# Designing a minibinder against ribosome maturation factor RimM

The target was ribosome maturation factor RimM from the FCB group.

Target sequence: MSEEPSDSDELIAIGQVGKPRGIHGEAFLKPLTDFPERFESIRDVTVEDPEGNRSVMRVERVRTYGSRLAVKFRGMNTPEAVSRMRGNRLMVSFEELHPLPEDTYYVFEVVGLKVVTEAGDRIGEVVDVLTFPANDVYVVDRDGDELLLPAARDLIEVDLEAEQVIVKNLEGLF

Starting binder: MSPAEFFREVQKELRELLRLVRQGRPDAAFRRALRELRAEVVRRGPESPDSRYLLALIEALSVQ

The two are predicted to dock like this:
């Protein structure tokens, strides 16, 4: 039975090992993120089994076969070896995440940030992010009520160093 | 209706529409409701700061 570890906030699952591919130790990799380029720069990765045991493994390469990804770990040179890893998850720290495009943020980076006006007045806290093709929508808790804000760069600014979201020229709340 | 009251009423309607999106695929009635809501915001002044927020939210819900 898994515990509620406060330390799980430091690692993010980015993929899950599937069945073997070929005879040289590759396995299909199910991405758990929408950014497959994330895998091009991975060298060392934490691998977590279903029981929560973790070890660090070196990724030799990730390749695309049609619409699917396959991973090759150093030292896993046969289908039998990699088949024992089926179901394991590839985990990385926040520091190892690739930078996203400008004005794009992971959900975990934005949830929990305080929301303020340009003058510094507190509006509330981001409690959820809803993903849409045109703009994400931030769900803000304001004293128990929900406020929806569009993640549009001319209307809001995310400042991760200050741990806040700045709302520009929104007068209807006051 | 004051600008603040209008903003809050539109927010309330968008939250209701969002609940419907979360429960299933939007249909023609959902899209009609968004078009009507957009028209209402435009009628009250599309370039006001508050209206820009509301229109951006409507746009987000419209493209899926």
């Amino acid at each position: 039975m898994s515990e509620e570890p406060s330390d799980s906030d430091e690692l993010i699952a980015i993929g899950q090992v599937g069945k073997p591919r070929g005879i040289h130790g590759e396995a299909f990799l199910k991405p758990l993120t929408d950014f497959p380029e994330r895998f091009e720069s991975i060298r060392d990765v934490t691998v977590e089994d279903p029981e929560g045991n973790r070890s660090v493994m070196r990724v030799e390469r990730v390749r695309t076969y049609g619409s699917r990804l396959a991973v090759k770990f150093r030292g896993m040179n046969t289908p039998e070896a990699v088949s024992r890893m089926r179901g394991n998850r590839l985990m990385v720290s926040f520091e190892e995440l690739h930078p996203l495009p400008e004005d794009t943020y992971y959900v975990f980076e934005v949830v929990g940030l305080k929301v303020v006006t340009e003058a510094g007045d507190r509006i509330g806290e981001v409690v959820d992010v809803l993903t849409f093709p045109a703009n994400d929508v931030y769900v803000v808790d304001r004293d128990g009520d929900e406020l929806l804000l569009p993640a549009a760069r001319d209307l809001i600014e995310v400042d991760l160093e200050a741990e806040q979201v700045i709302v520009k020229n929104l007068e209807g709340l006051f | 209706m004051s600008p603040a009251e209008f903003f809050r009423e539109v927010q309330k309607e968008l939250r209701e529409l969002l609940r419907l999106v979360r429960q299933g695929r939007p249909d023609a009635a959902f899209r009609r409701a968004l078009r009507e809501l957009r028209a209402e915001v435009v009628r009250r002044g599309p370039e006001s700061p508050d209206s820009r927020y509301l229109l951006a939210l409507i746009e987000a819900l419209s493209v899926q």

All structures and effects on binding described here were computed, and none has been tested by experiment.

## 1. F7L and L61F

Together, F7L and L61F were predicted to be very harmful, and the starting design remained the running best. In the binder's first helix, Phe7 had rested against the target's Leu147, Leu170, Gly172 and Leu173, while Leu61 in the third helix met the target's Phe132. The mutant could not be placed reliably on RimM. Leucine may have been too small to replace the ring at position 7, but this pair could not separate the two effects.

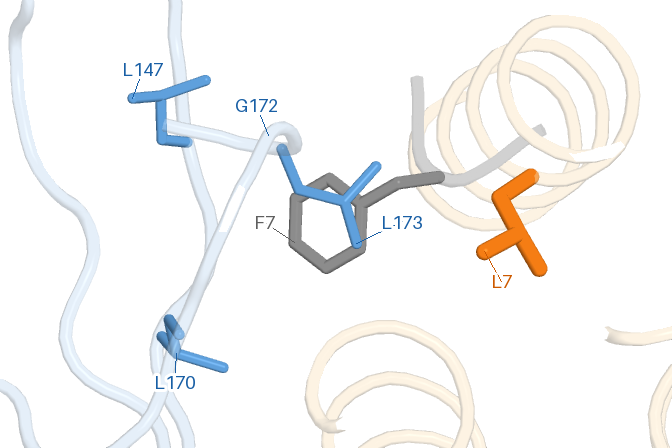
F7L beside the target's Leu147, Leu170, Gly172 and Leu173, with the old side chain gray, the new one orange and target residues blue. Each close-up shows one of several predicted models, with close polar atoms joined by dashes; some don't hold up in repeat predictions, and the text doesn't count them.

## 2. R52Q and L57I

R52Q with L57I, both in the third helix, was predicted to be helpful and became the running best. Gln52 gave up arginine's salt bridge to the target's Asp154 and only grazed Leu155. Ile57 kept the target's Leu148 and Pro150 but let go of Val137 and Leu149. Nearby, the binder's Tyr53 reached the target's Ile156, and its Asp50 exchanged Glu171 for Leu173. The helix may have settled more favorably, since the mutated residues themselves only lost contacts.

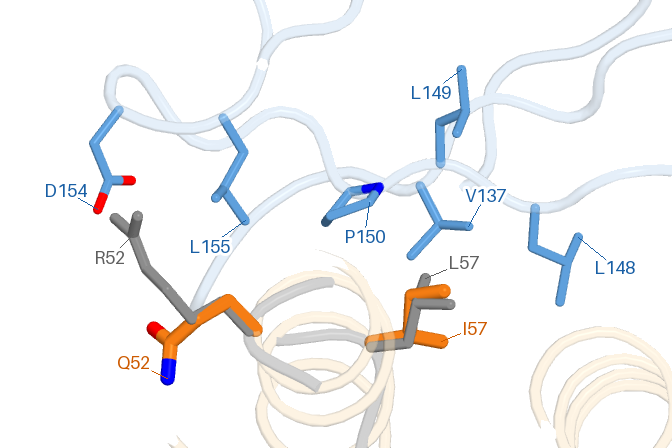
L57I and R52Q with the target's Val137, Leu148, Leu149, Pro150, Asp154 and Leu155.

## 3. P3N, Q11M and Y53M

The combination of P3N, Q11M and Y53M was predicted to be strongly harmful. Binder position 3 had hardly been involved, but Gln11 had hydrogen-bonded to the backbone of the target's Leu148, and Tyr53 to those of Leu155 and Lys168. The methionines preserved some hydrophobic packing and none of these bonds, and Met53 no longer reached the target's Ile156, Val167 or Leu170. Either methionine could plausibly account for the damage.

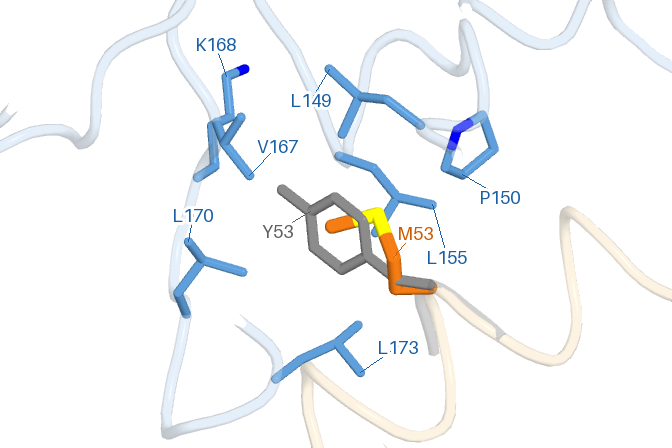
Y53M among the target's Leu149, Pro150, Leu155, Val167, Lys168, Leu170 and Leu173.

## 4. Y53W and I57L

Pairing Y53W with the reversion I57L was also predicted to be very harmful. Trp53 covered the same hydrophobic target residues as tyrosine and kept the bond to Lys168, but lost the one to the Leu155 backbone. Leu57 regained the target's Val137, while the binder's Ala60 came away from Phe132. A large ring alone may not satisfy this pocket, although undoing part of design 2 could also have contributed.

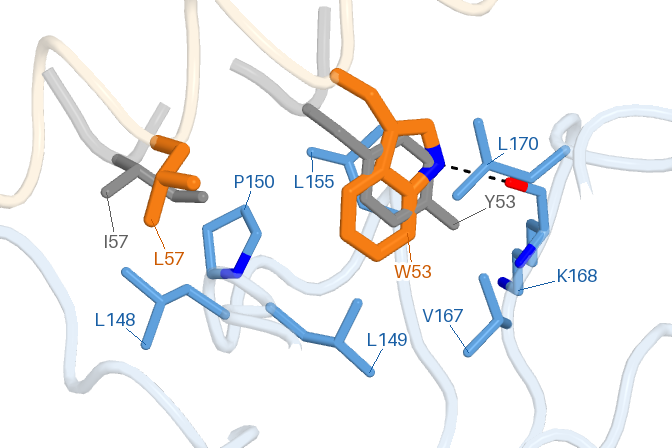
Y53W and I57L with the target's Leu148, Leu149, Pro150, Leu155, Val167, Lys168 and Leu170.

## 5. Y53E and I57L

Y53E, again with I57L, was predicted to be severely harmful. Glu53 retained packing against the target's Pro150, Leu155 and Leu170, but lost Leu149, Ile156, Val167 and both backbone hydrogen bonds. Leu57 again recovered the target's Val137. A carboxylate is costly to bury among hydrophobic side chains, and it cannot donate a hydrogen bond as the tyrosine hydroxyl can.

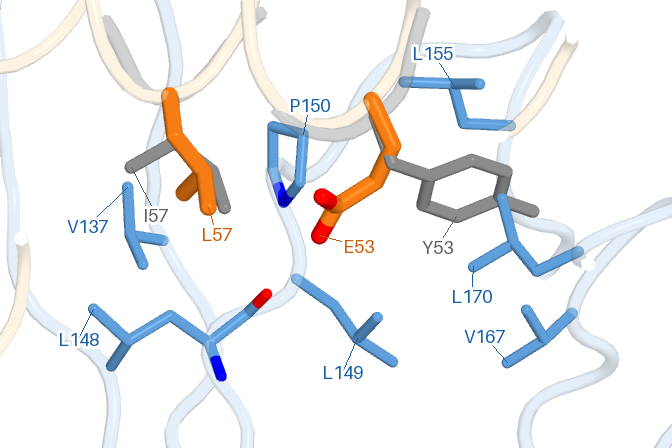
Y53E and I57L near the target's Val137, Leu148, Leu149, Pro150, Leu155, Val167 and Leu170.

## 6. Q11F and A60L

Q11F and A60L were jointly predicted to be very harmful, leaving no dependable model of the complex. Phenylalanine could not supply the bond that Gln11 had made to the target's Leu148 backbone. In the third helix, Ala60 had already touched the target's Phe132, so leucine may have crowded that spot. Both explanations were inferences from the running best.

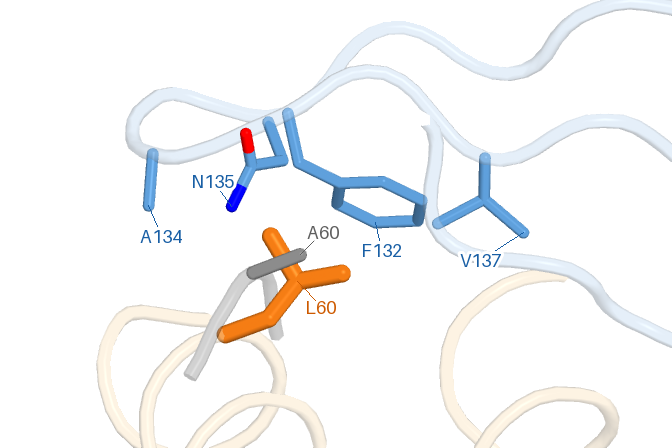
A60L next to the target's Phe132, Ala134, Asn135 and Val137.

## 7. P3F and L18Q

For P3F with L18Q, the predicted effect was strongly harmful, and the binder's placement became uncertain. Pro3 had only brushed the target's Leu173, whereas Leu18, farther along the first helix, had lain against Leu130 and Leu148 on the target's strands. Putting a polar amide on that hydrophobic surface seemed the likelier cause.

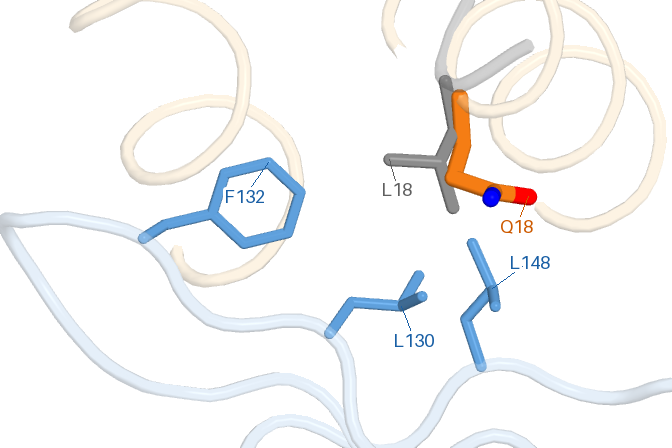
L18Q with the target's Leu130, Phe132 and Leu148.

## 8. V63M and Q64F

At the binder's C-terminus, V63M and Q64F were predicted to be very harmful. Met63 touched the target's Pro133 as valine had, and Phe64 packed against Phe132, which glutamine had only skimmed. The contacts did not explain the penalty, but extra hydrophobic bulk beside this target loop was evidently no guarantee of improvement.

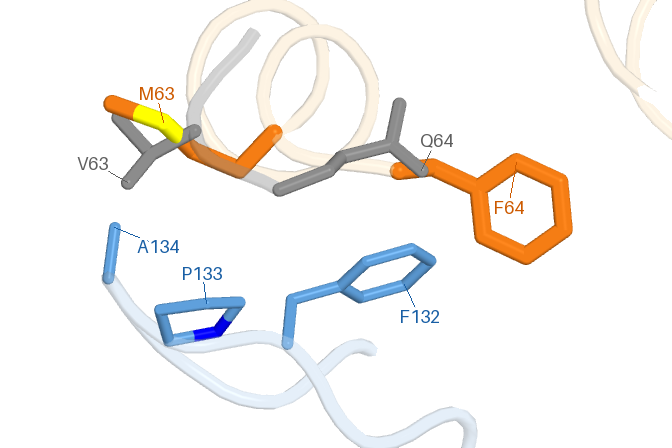
V63M and Q64F beside the target's Phe132, Pro133 and Ala134.

## 9. A56Q and L61T

A56Q plus L61T was predicted to be highly harmful and yielded no trustworthy docking. Ala56 had sat against the target's Pro150, where a longer polar side chain might not fit. Threonine at binder position 61 offered less hydrophobic surface to the target's Phe132 than leucine had, and it is also less comfortable in a helix.

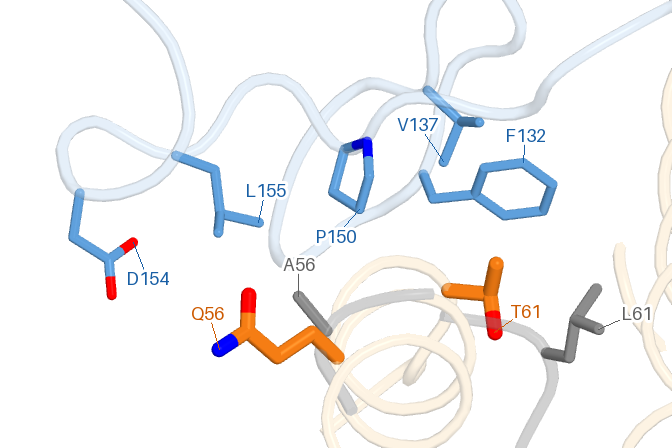
A56Q and L61T with the target's Phe132, Val137, Pro150, Asp154 and Leu155.

## 10. P3M, D50A and V63N

P3M, D50A and V63N were together predicted to be helpful, and all three were carried forward in the running best. Met3, like proline, scarcely reached the target's Leu173. Ala50 kept aspartate's contact with that leucine while removing a negative charge near the target's Glu171, a plausible benefit. Asn63 eased away from the target's Pro133, and the binder's Gln64 settled against Phe132. No mutation could be credited individually.

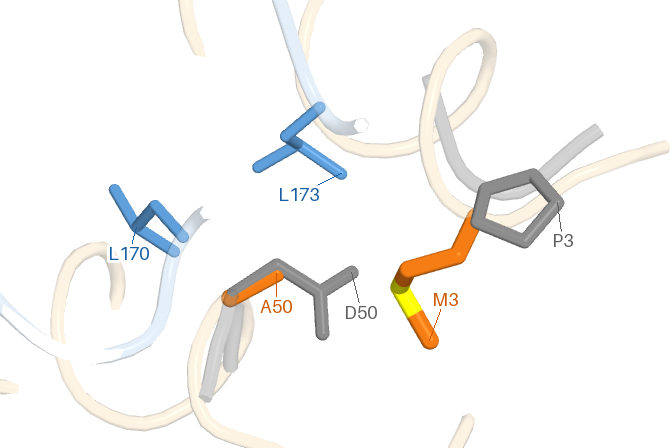
D50A and P3M near the target's Leu170 and Leu173.

## 11. R15K and L18F

The first-helix mutations R15K and L18F were predicted to be harmful. Lys15 kept the hydrogen bond to the target's Glu146 backbone and added a salt bridge to Asp145, while Phe18 extended its packing to Val137 and Val139. However, the binder's Gln11 lost its bond to the target's Leu148, and both Phe7 and Gln11 left Leu147. The larger ring may have displaced the helix, trading established contacts for less useful ones.

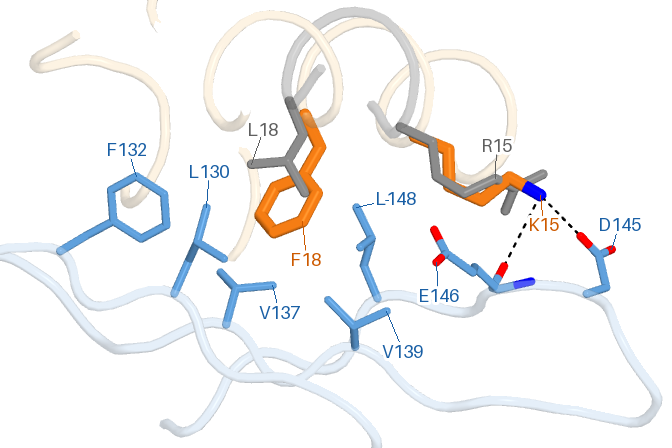
L18F and R15K with the target's Leu130, Phe132, Val137, Val139, Asp145, Glu146 and Leu148.

## 12. S48E and L61F

S48E with L61F was predicted to be helpful, and this design took over as the running best. Binder position 48, in the loop before the third helix, made no lasting target contact with either residue. Phe61 met the target's Phe132 as leucine had, now ring against ring. The binder's Arg22 gained a salt bridge to the target's Glu146, while its Arg15 left Leu148. Acceptance of L61F here pointed to F7L as the problem in design 1, although the backgrounds differed.

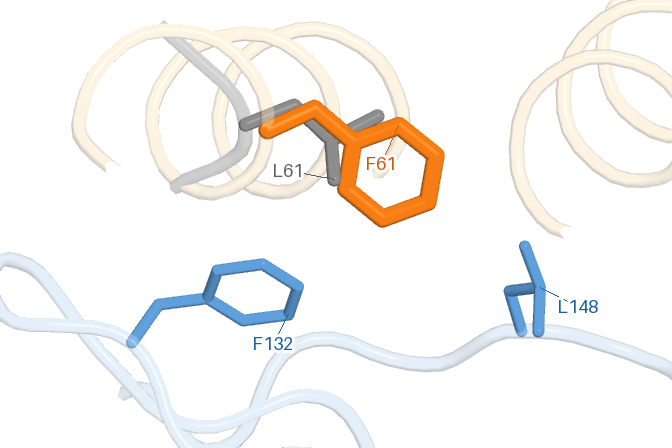
L61F with the target's Phe132 and Leu148.

## 13. M3Q and Y53E

The prediction for M3Q with Y53E was very harmful. Gln3 stayed at the fringe of the interface, but Glu53 held only the target's Pro150 and Leu170 and made neither backbone bond. Because the binder's Ile57 was retained this time, the result strengthened the case against glutamate itself in design 5.

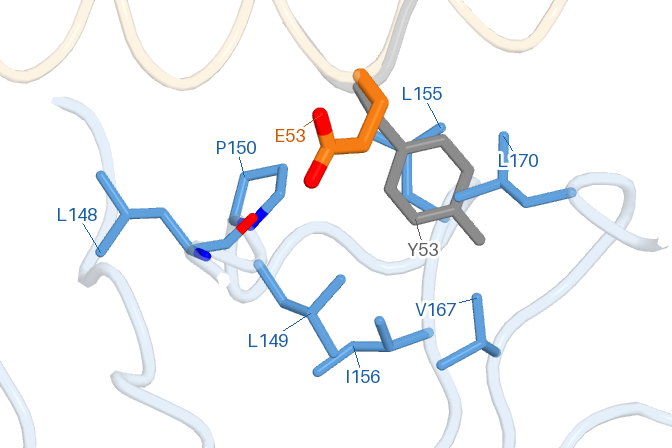
Y53E among the target's Leu148, Leu149, Pro150, Leu155, Ile156, Val167 and Leu170.

## 14. A4P and R8Q

A4P and R8Q were predicted to be harmless, with no real gain, so the running best was kept. Both binder positions had been marginal neighbors of the target's Leu173. Pro4 packed against it more closely, and Gln8 lightly touched Phe174. Proline is often tolerated at the start of a helix, and neither mutation removed a substantial contact.

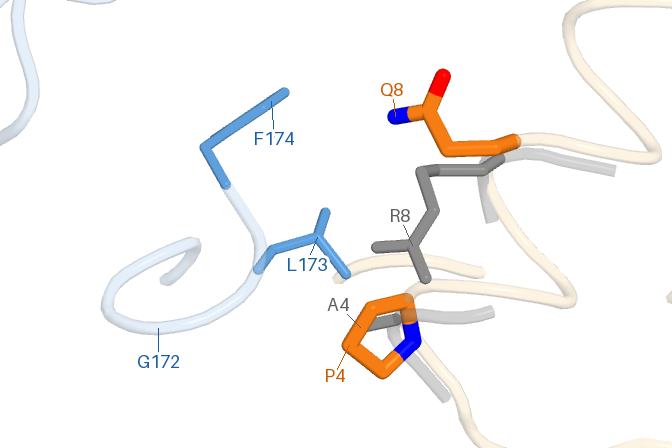
A4P and R8Q beside the target's Gly172, Leu173 and Phe174.

## 15. M3E and Y53I

Combining M3E with Y53I was predicted to be harmful. Glu3 came to rest on the target's Leu173, while Ile53 kept only Pro150 and Leu170 and lost both hydrogen bonds. Isoleucine suited the pocket's hydrophobic character but was presumably too short to fill it. The contacts did not show why this design suffered less than those with methionine or tryptophan there.

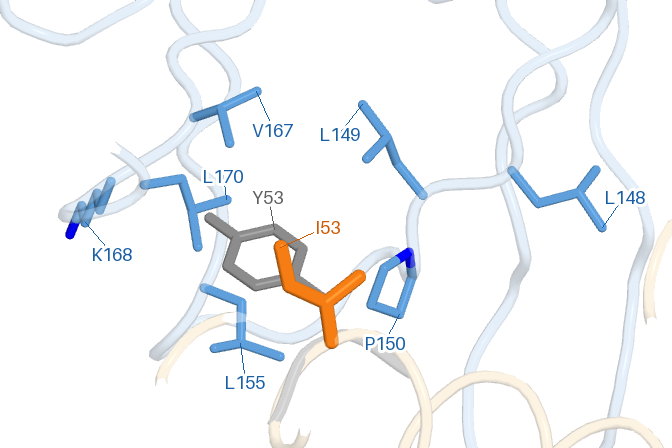
Y53I with the target's Leu148, Leu149, Pro150, Leu155, Val167, Lys168 and Leu170.

## 16. F7A and Q64N

F7A together with Q64N was predicted to be severely harmful. Phe7 had covered the target's Leu147, Leu173 and Phe174, whereas alanine barely reached Leu173. The binder's Tyr53 also slipped from the target's Ile156. Since Asn64 preserved the contact with the target's Phe132, the missing ring was the more likely cause.

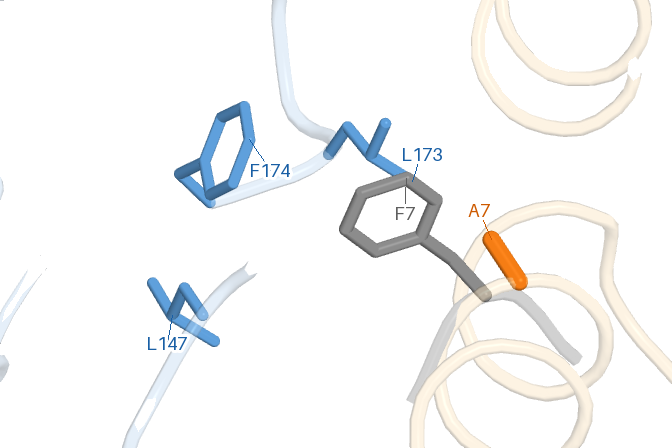
F7A facing the target's Leu147, Leu173 and Phe174.

## 17. F7M and R15W

F7M and R15W were likewise predicted to be very harmful. Met7 retained the target's Leu173 and Phe174 but lost Leu147. Trp15 added packing on the target's Val139 and Leu148 at the expense of the hydrogen bond to Glu146, and the binder's Arg22 lost its salt bridge to that glutamate. Hydrophobic contact apparently could not make up for these losses.

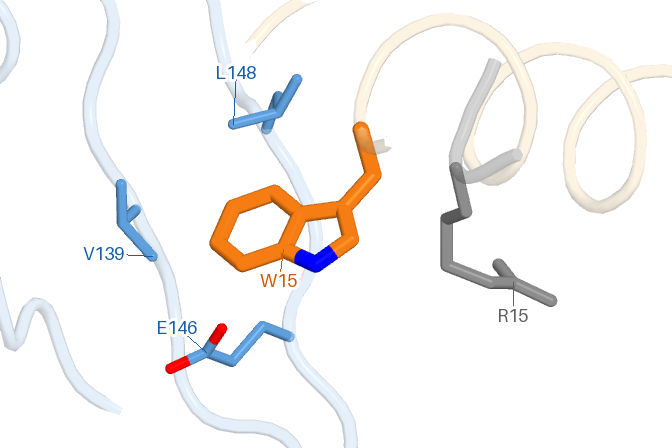
R15W with the target's Val139, Glu146 and Leu148.

## 18. Q11R and Y53G

Q11R with Y53G was predicted to be strongly harmful, and the binder shifted on the target. Glycine left the tyrosine pocket nearly empty and would also be expected to weaken the helix. Arg11 abandoned the target's Leu148 to bond with the backbones of Gly172 and Leu173, while the binder's Phe7 lost its packing. The new hydrogen bonds did not rescue this arrangement.

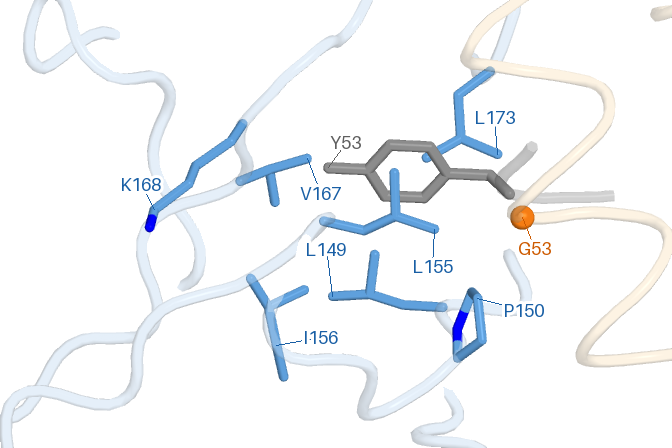
Y53G with the target's Leu149, Pro150, Leu155, Ile156, Val167, Lys168 and Leu173.

## 19. Q11E and A50P

Q11E and A50P were predicted to be very harmful as a pair. Glu11 still bonded to the target's Leu148 backbone but no longer packed against Leu147 or Leu148, and Pro50 added contact with Leu170. Elsewhere, the binder's Phe7 lost the target's Leu147, its Arg22 lost Asp128, and its Tyr53 lost the bond to Leu155. Either a charge beside the target strand or a proline early in the third helix could have disturbed the fit.

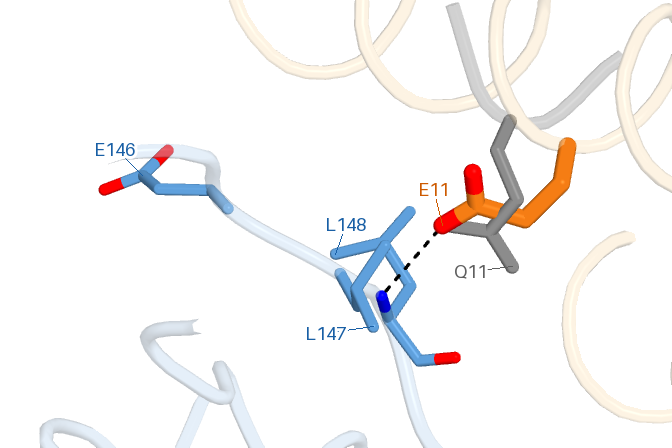
Q11E beside the target's Glu146, Leu147 and Leu148.

## The final design

Design 12 was the best overall, carrying P3M, S48E, D50A, R52Q, L57I, L61F and V63N. Its interface was modeled with confidence, and it was predicted to be a large improvement over the start.

Final binder: MSMAEFFREVQKELRELLRLVRQGRPDAAFRRALRELRAEVVRRGPEEPASQYLLAIIEAFSNQ

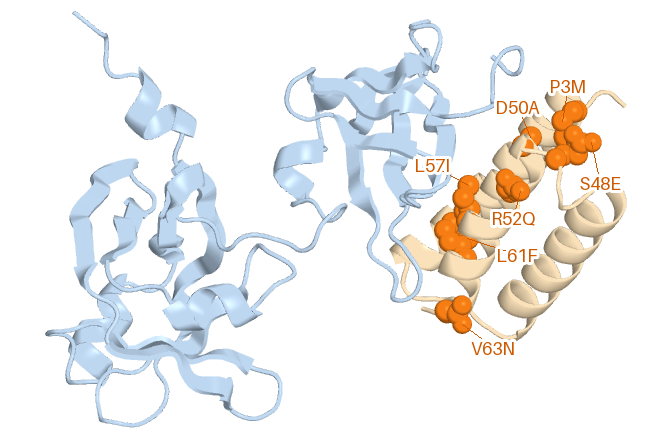
The final complex, with the target pale blue, the binder pale orange and side chains that differ from the start shown as orange spheres.

## What the predictions favored for RimM

The predictions favored a binder whose first and third helices covered hydrophobic surface while hydrogen-bonding to the target backbone. Tyr53 did both, packing among the target's Leu149, Pro150, Leu155, Ile156, Val167 and Leu170 and bonding to Leu155 and Lys168. Every design that replaced it fared worse, although each carried other mutations too.

On the first helix, the preferred residues were aromatic Phe7 against the target's Leu147, Leu173 and Phe174, neutral Gln11 bonding to Leu148, and aliphatic Leu18 on Leu130. The binder's Arg15 bonded to the target's Glu146 backbone, and its Arg22 paired with Asp128 and Glu146.

On the third helix, the best design had small alanines at 50, 56 and 60, isoleucine at 57 against the target's Leu148 and Pro150, and phenylalanine at 61 against Phe132. The salt bridge from binder position 52 was dispensable, and positions 4 and 8 tolerated change.

The predictions argued against shrinking Phe7, replacing Tyr53 or Gln11, putting polar residues at 18 or 56, and adding bulk at 60 or the C-terminus. Above all, they did not reward extra hydrophobic contact that came at the cost of the established backbone hydrogen bonds.